Designing a minibinder for a Spirosoma telluris CHAP domain

How can a small protein grip a surface that offers mostly nonpolar side chains and backbone groups? This site on a CHAP domain-containing protein from Spirosoma telluris, a short helix and its neighboring loops, poses that problem. Every structure and outcome here is computed, and none is measured.

Target sequence: MASWAVGTAVIKINGSISKKQYGEGACASHVHAALHAAGIHIIPPASQDAKDYGPSLLMAGFQDKGPLKEGSWVAGDVVVFPKVSGHPHGHVAIYDGVHWVSDFVQPTILANRHDYKGSSYIVYRKD

Starting 65-residue binder: QRLGFKSVDEAVDFAMARPAILKEALREMGLNPNPKNSVIRTFLKQFSPKDQADFVARLRRVAAQ

Co-folded model of the target and the binder:
């Protein structure tokens, strides 16, 4: 499935998500729902932790694009963050072409600029 | 046990030993049928007990076809 088609479906799903500033603990289920609505089936990890989503994405046909910087992101991209202090489950979000969206619309790729500053992340893309 | 395997590693070894069957099972699930071995091994180890049981049942059914 082309990233354009994923991005189009994600734009529709993300447009219905509340613009909460805070929504930890639900990011993985929101991204899973967005991918499902786009016709992309993933089998989530048993932990259901966002930090563990990488293998599930790779098995669904996403490719590891590394820590892509702003300007290189395309709609349908999925970002996975490892656990960091205060966030033992990590974080996951999907790009709609304008914002990274988890269980809330994020101002930046970092769900919390202070807590995730300098953390490693991986962007996954399905071509 | 509910999965027919004594451990996650046993279930993973079962799947990895049957590459043609594994590939068809993955294709039926709409997943990447040609993953790197390290990726699929990690993926299968992350399965819940229910997902493991479902996957093994699929492997057995595909093998019978």
């Amino acid at each position: 499935m082309a990233s354009w088609a994923v991005g189009t479906a994600v734009i529709k799903i993300n447009g219905s998500i509340s613009k909460k500033q805070y929504g930890e603990g639900a990011c993985a289920s929101h991204v899973h729902a967005a991918l499902h609505a786009a016709g992309i089936h993933i089998i989530p990890p048993a932990s259901q932790d966002a930090k563990d989503y990488g293998p599930s994405l790779l098995m669904a046909g996403f490719q590891d694009k590394g820590p892509l910087k702003e300007g290189s992101w395309v709609a349908g991209d999925v970002v996975v963050f490892p656990k960091v202090s205060g966030h033992p489950h990590g974080h996951v979000a999907i790009y709609d072409g304008v914002h990274w969206v988890s269980d809330f619309v994020q101002p930046t790729i970092l769900a919390n600029r202070h807590d995730y500053k300098g953390s490693s992340y991986i962007v996954y893309r399905k071509d | 046990q509910r999965l027919g395997f004594k451990s996650v590693d046993e279930a993973v070894d079962f799947a990895m030993a049957r590459p043609a069957i594994l590939k068809e099972a993955l294709r039926e699930m709409g997943l990447n049928p040609n993953p790197k071995n390290s990726v699929i091994r990690t993926f299968l180890k992350q399965f819940s007990p229910k997902d493991q049981a479902d996957f093994v049942a699929r492997l057995r059914r595909v093998a019978a076809q």

Each mutant is made from, and compared with, the parent sequence, meaning the best design so far. Mutations always refer to the binder.

1. Gln46, in binder helix 3, rests on target Pro45 and hydrogen-bonds to the backbones of Ala46 and Asp52. Does Q46N give better affinity than the parent sequence has? Prediction: No, poorer affinity. No reliable binding arrangement emerges. Asparagine is one methylene shorter and may not reach Asp52.

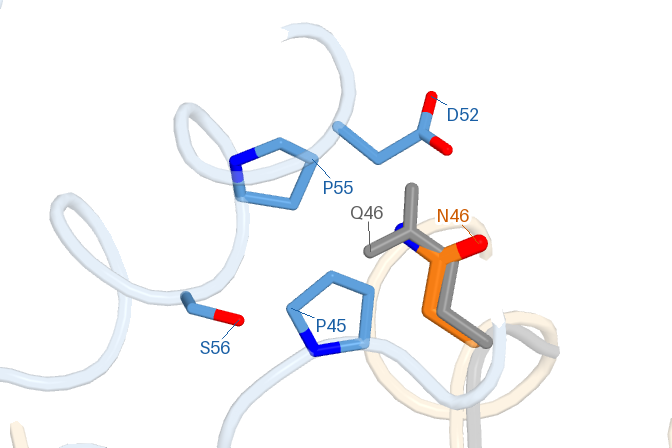
Q46N beside target Pro45, Asp52, Pro55 and Ser56, with the old side chain gray, the new one orange and target residues blue. The close-ups each come from a single predicted structure, whose polar contacts are dashed; a bond that most other predictions lack is treated as absent in the text.

2. In helix 3, binder Thr42 touches target Pro55, while Phe43 lies against Ile43, Pro55, Ser56 and Met59. Does the T42L+F43V mutant bind less well? Prediction: Yes, less well. Its placement is uncertain. Valine probably covers less surface than the ring, though either mutation could be responsible.

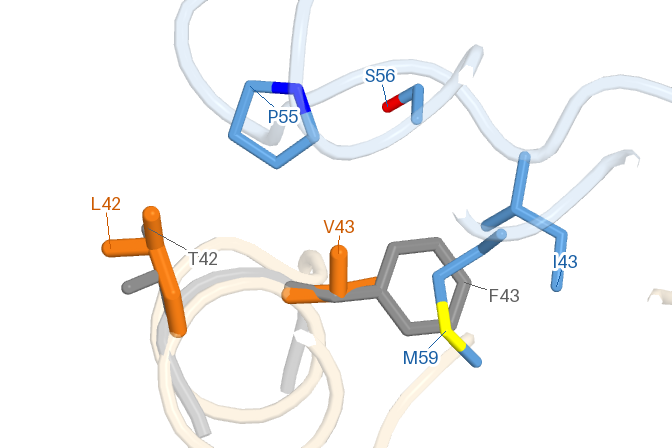
T42L+F43V with target Ile43, Pro55, Ser56 and Met59.

3. Lys50, in binder helix 4, makes no lasting target contact. After K50E, does the binder bind more or less avidly? Prediction: Apparently neither; binding looks unchanged. Glu50 also stays clear of the target, and the parent sequence is kept.

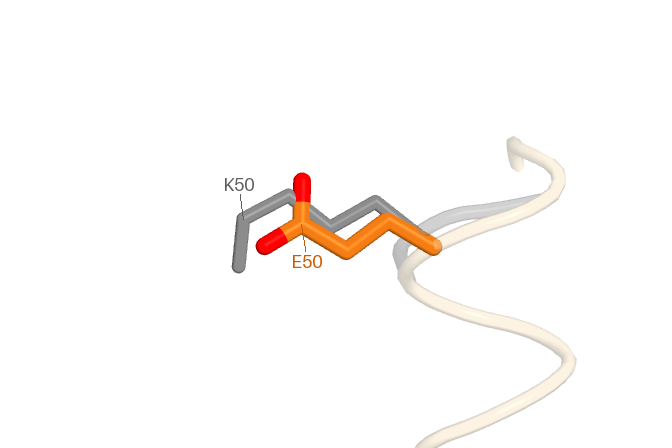
K50E, with no target residue close enough to draw.

4. Binder Gln46 bonds to the target's backbone, and the adjoining loop residue Phe47 touches target Ile43. Should I prioritize Q46Y+F47W? Prediction: No, deprioritize it; binding falls. The mutant finds no dependable fit. Losing the glutamine amide or accommodating larger rings could explain this.

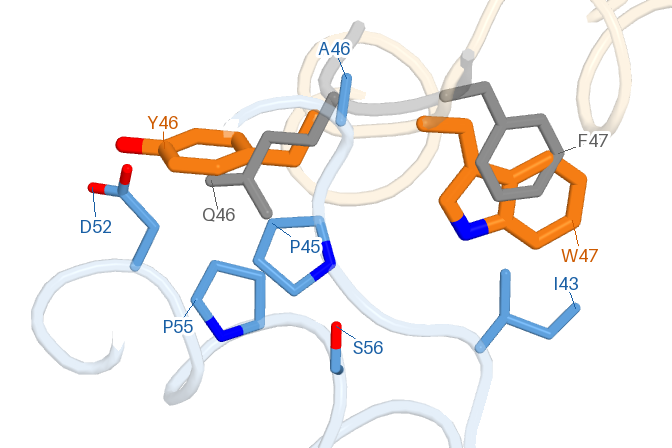
Q46Y+F47W with target Ile43, Pro45, Ala46, Asp52, Pro55 and Ser56.

5. Binder Thr42 meets target Pro55, and Gln46 spans Pro45, Ala46 and Asp52. Does T42Y+Q46V make the binder stickier? Prediction: No, less sticky. The complex is poorly defined. Valine has no side-chain group for hydrogen bonding, but its effect cannot be separated from the tyrosine's.

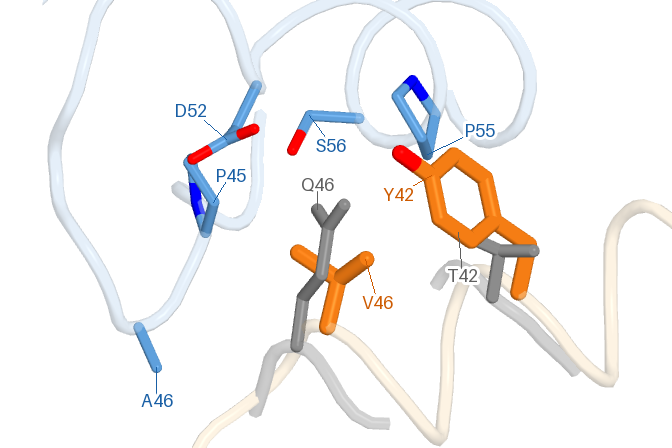
T42Y+Q46V with target Pro45, Ala46, Asp52, Pro55 and Ser56.

6. Ile40, in binder helix 3, presses on target Met59, as does Phe43 within its broader footprint. Is I40Y+F43M an upgrade or a downgrade for binding? Prediction: A downgrade. No convincing complex forms. A bulky tyrosine and a flexible methionine may together disturb the fit around Met59.

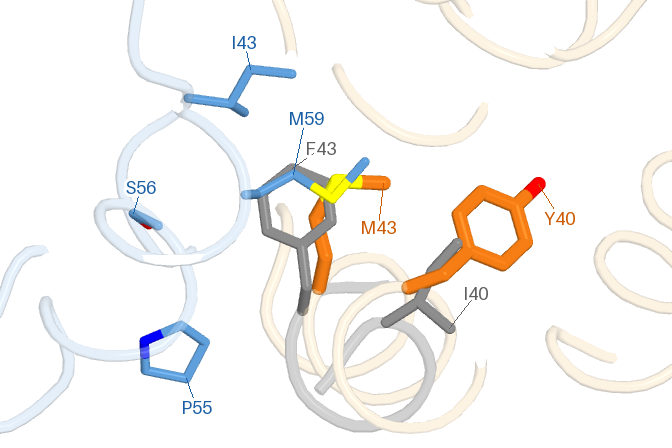
I40Y+F43M with target Ile43, Pro55, Ser56 and Met59.

7. Pro35, in the binder loop before helix 3, touches target Met59. Does P35V give better affinity? Prediction: Yes, much better affinity. Val35 contacts target Leu58 as well as Met59, and binder Val39 trades Met59 for Pro55. The branched side chain and freer backbone plausibly let the loop settle over this nonpolar patch. This mutant becomes the parent sequence.

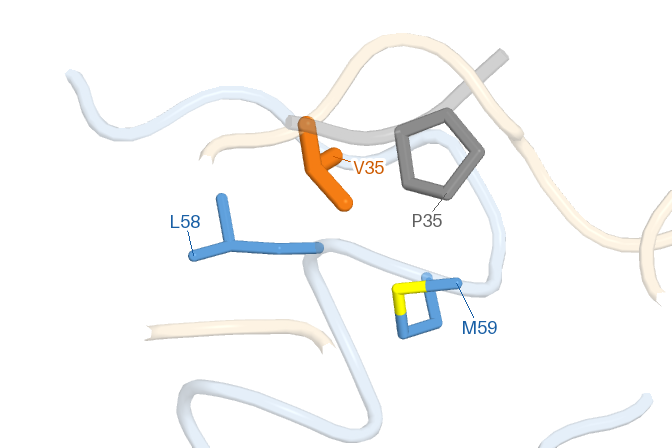
P35V with target Leu58 and Met59.

8. Val39, in binder helix 3, now touches target Pro55 and Leu58, while Phe47 meets Ile43. Does V39F+F47A bind less well? Prediction: No, it binds better. Phe39 lies on Leu58 alone, Ala47 only grazes Ala46, and binder Leu31 gains contact with Ile43. The packing seems to redistribute favorably, though neither mutation can take sole credit. Both join the parent sequence.

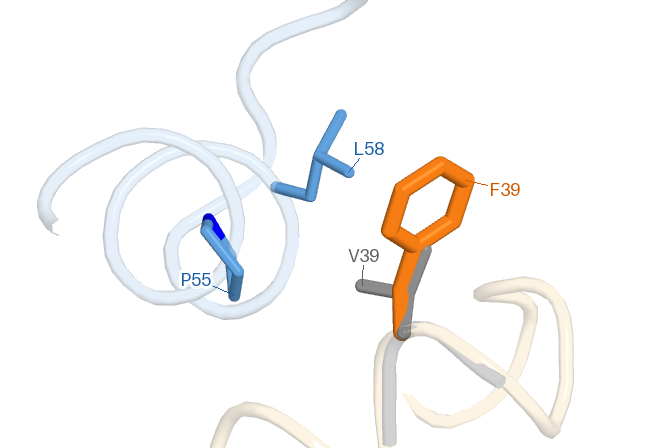
V39F with target Pro55 and Leu58.

9. Leu26, in binder helix 2, rests on target Met59, and Ala47 brushes Ala46. After L26I+A47L, is binding more or less avid? Prediction: Much less avid, it seems. The binder has no trustworthy placement. Either altered branching at 26 or added bulk at 47 might be the cause.

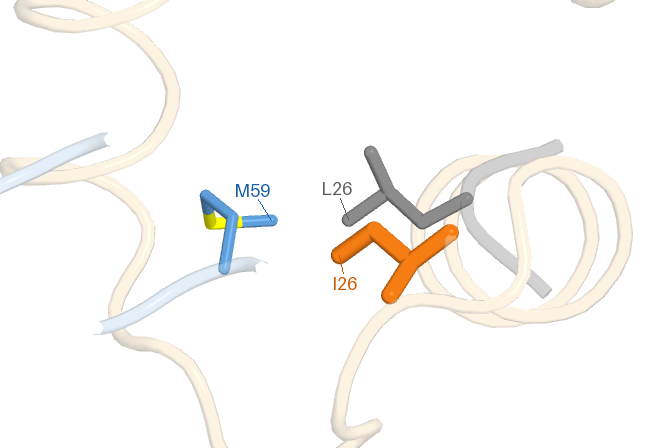
L26I, overlaid on the parent's pose, with target Met59.

10. Asp51, in binder helix 4, lies against target Ile43. Should I prioritize D51Y? Prediction: No particular reason; binding is unchanged. Tyr51 touches the same isoleucine, so the ring apparently adds little. Asp51 stays.

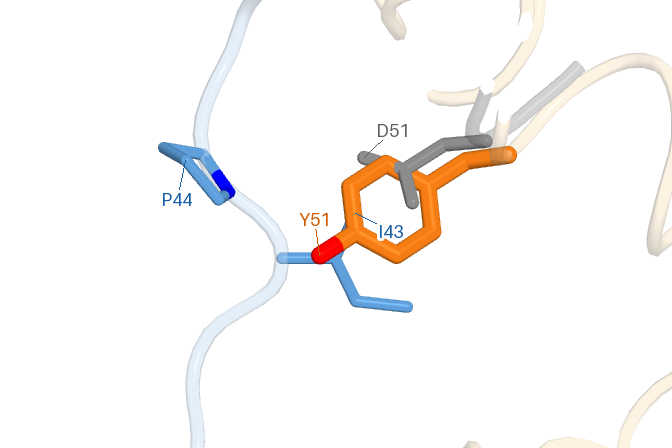
D51Y with target Ile43 and Pro44.

11. Binder Leu26 contacts target Met59. Does L26I alone make the binder stickier? Prediction: No, about equally sticky. Ile26 preserves the contact, suggesting that either isomer suits the methionine and that A47L lies behind mutant 9's loss. Leu26 stays.

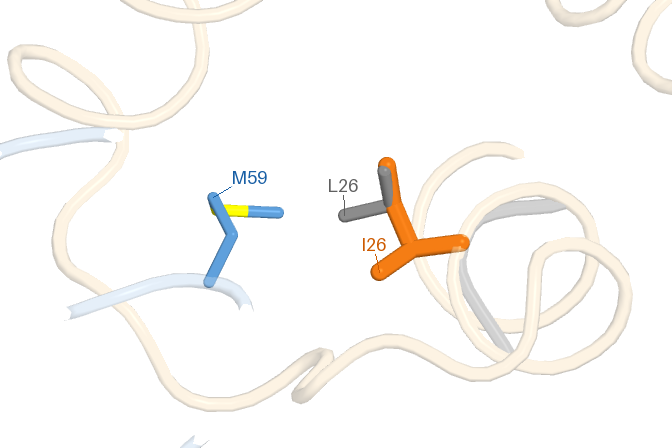
L26I with target Met59.

12. Val8, in binder helix 1, has no stable target contact, whereas Gln46 engages Pro45, Ala46 and Asp52. For binding, is V8Y+Q46N an upgrade or a downgrade? Prediction: A downgrade. Tyr8 makes no steady contact either. Asn46 keeps the Pro45 contact and the backbone bond to Ala46 but loses the bond to Asp52, the likeliest source of the decline.

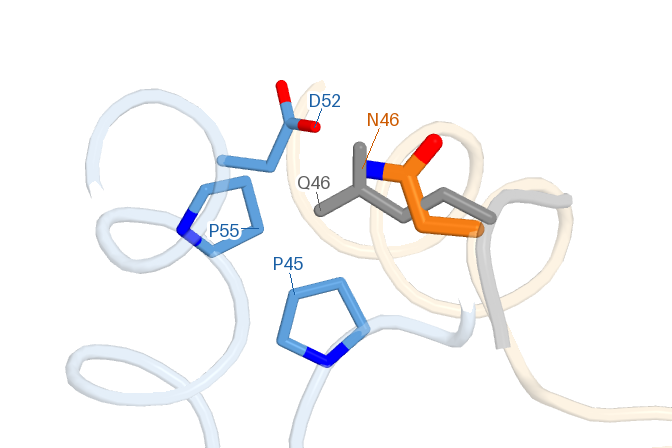
Q46N with target Pro45, Asp52 and Pro55.

13. Binder Phe43 covers target Ile43, Pro55, Ser56 and Met59, while Ala47 skims Ala46. Does F43W+A47E give better affinity? Prediction: No, far poorer affinity. Docking becomes unreliable. The larger ring, the new charge or both may be at fault.

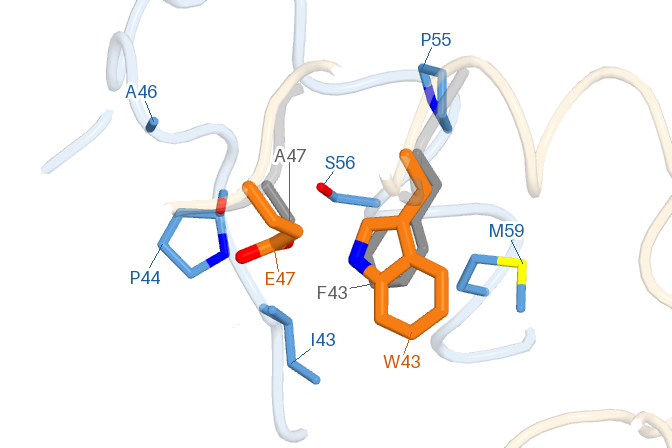
F43W+A47E, overlaid on the parent's pose, with target Ile43, Pro44, Ala46, Pro55, Ser56 and Met59.

14. Neither Arg2, in the binder's opening loop, nor Val12, in helix 1, holds on to the target. Does R2P+V12I bind less well? Prediction: No, just as well. The replacements also lie outside the interface, which probably explains the indifference. Neither is kept.

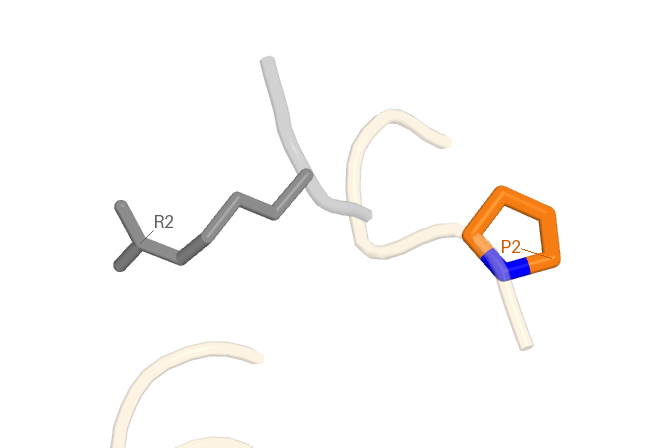
R2P, with the earlier binder overlaid on the new pose and no target residue close enough to draw.

15. Binder Lys50 still lacks a steady target contact. After K50E in the present parent sequence, is binding more or less avid? Prediction: Much less avid, it seems. Glu50 gains no partner, so the contacts do not explain the drop. The same charge reversal is neutral in mutant 3, a reminder that tolerance can depend on the surrounding sequence.

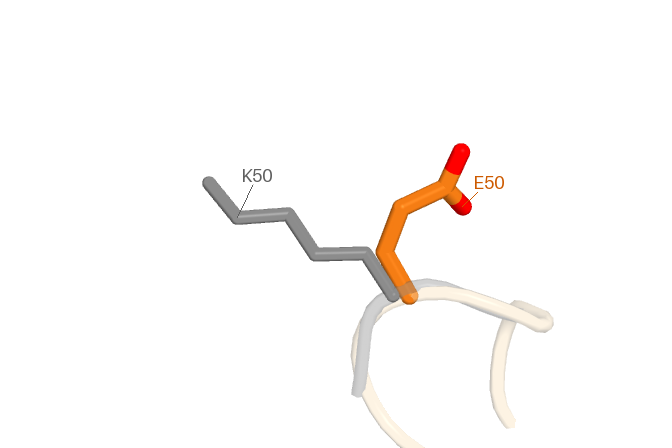
K50E, with no target residue near enough to show.

16. Binder Gln46 still links target Pro45, Ala46 and Asp52. Should I prioritize Q46N alone in this parent sequence? Prediction: No, deprioritize it; binding falls sharply. No secure arrangement appears. Together with mutants 1 and 12, this suggests that the amide needs glutamine's full reach.

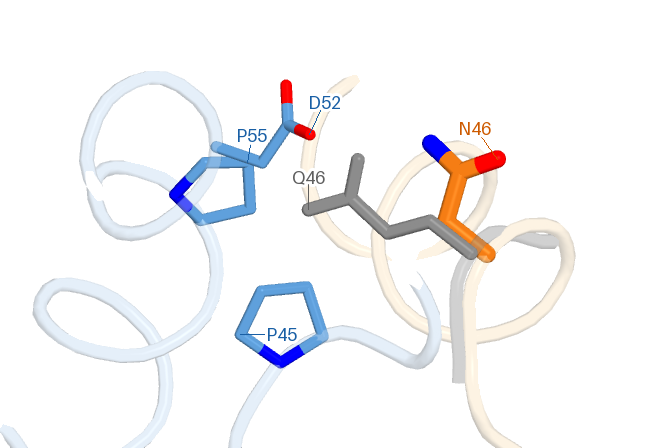
Q46N with target Pro45, Asp52 and Pro55.

17. Binder Phe43 nestles among target Ile43, Pro55, Ser56 and Met59. Does F43Y make the binder stickier? Prediction: No, far less sticky. One added hydroxyl leaves the complex unresolved, perhaps through crowding or burial without a hydrogen-bond partner. The losses with valine, methionine and tryptophan, each paired with another mutation, also fit a spot closely matched to phenylalanine.

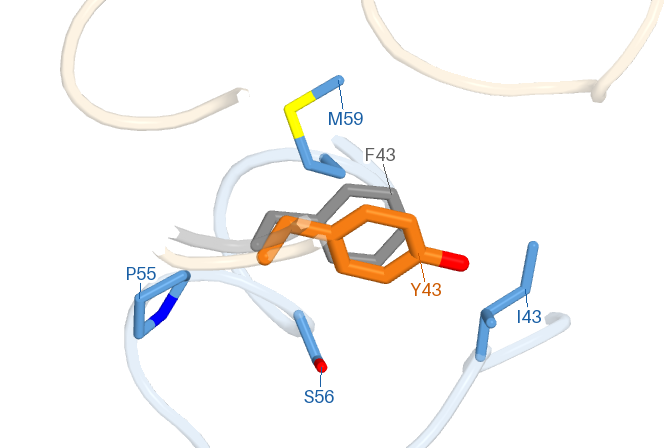
F43Y, overlaid on the parent's pose, with target Ile43, Pro55, Ser56 and Met59.

18. Binder Ala47 sits lightly against target Ala46. For binding, is A47E an upgrade or a downgrade? Prediction: A large downgrade. The binder lacks a credible placement, and this mutation alone could account for mutant 13. A carboxylate may suit this nonpolar loop poorly. Yet leucine also appears harmful while earlier parents carry phenylalanine, so shape and context probably matter too.

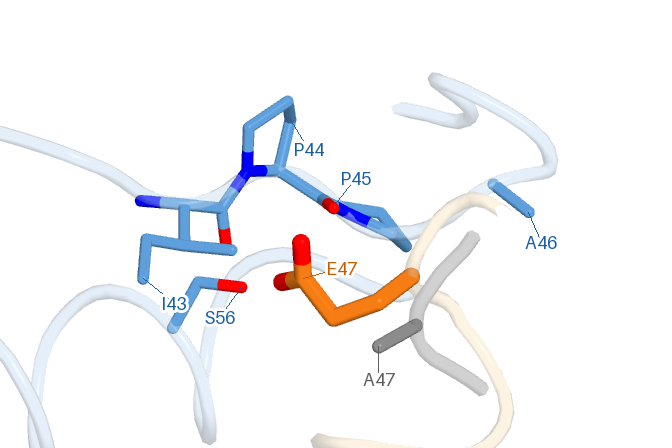
A47E, overlaid on the parent's pose, with target Ile43, Pro44, Pro45, Ala46 and Ser56.

The best design overall is mutant 8, carrying P35V+V39F+F47A. It is predicted to bind far better than the starting binder, with a confidently modelled interface.

Final sequence: QRLGFKSVDEAVDFAMARPAILKEALREMGLNPNVKNSFIRTFLKQASPKDQADFVARLRRVAAQ

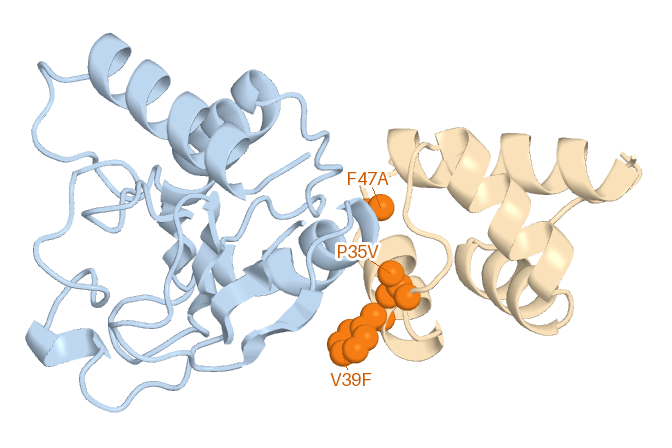
The final complex, with the target pale blue, the binder pale orange and side chains that differ from the start as orange spheres.

What does this target want from a binder? The predictions favor nonpolar cover for its Leu58 and Met59. Binder Leu26 (or isoleucine), Leu31, Val35 and Ile40 surround the methionine, Asn32 bonds to it backbone to backbone, and Val35 and Phe39 cover the leucine. Valine at 35 is the clearest single gain, while Phe39 and Ala47 are supported only as a pair.

They also favor phenylalanine at binder position 43, spanning target Ile43, Pro55, Ser56 and Met59, and glutamine at 46, long enough to reach the Asp52 backbone. Around these, binder Thr42 touches target Pro55, Ser48 touches Ala46, and Leu31 and Asp51 touch Ile43. In the final design, the predictions argue against tyrosine at 43, asparagine at 46, glutamate or probably leucine at 47, and glutamate at 50, even though that last position makes no steady contact.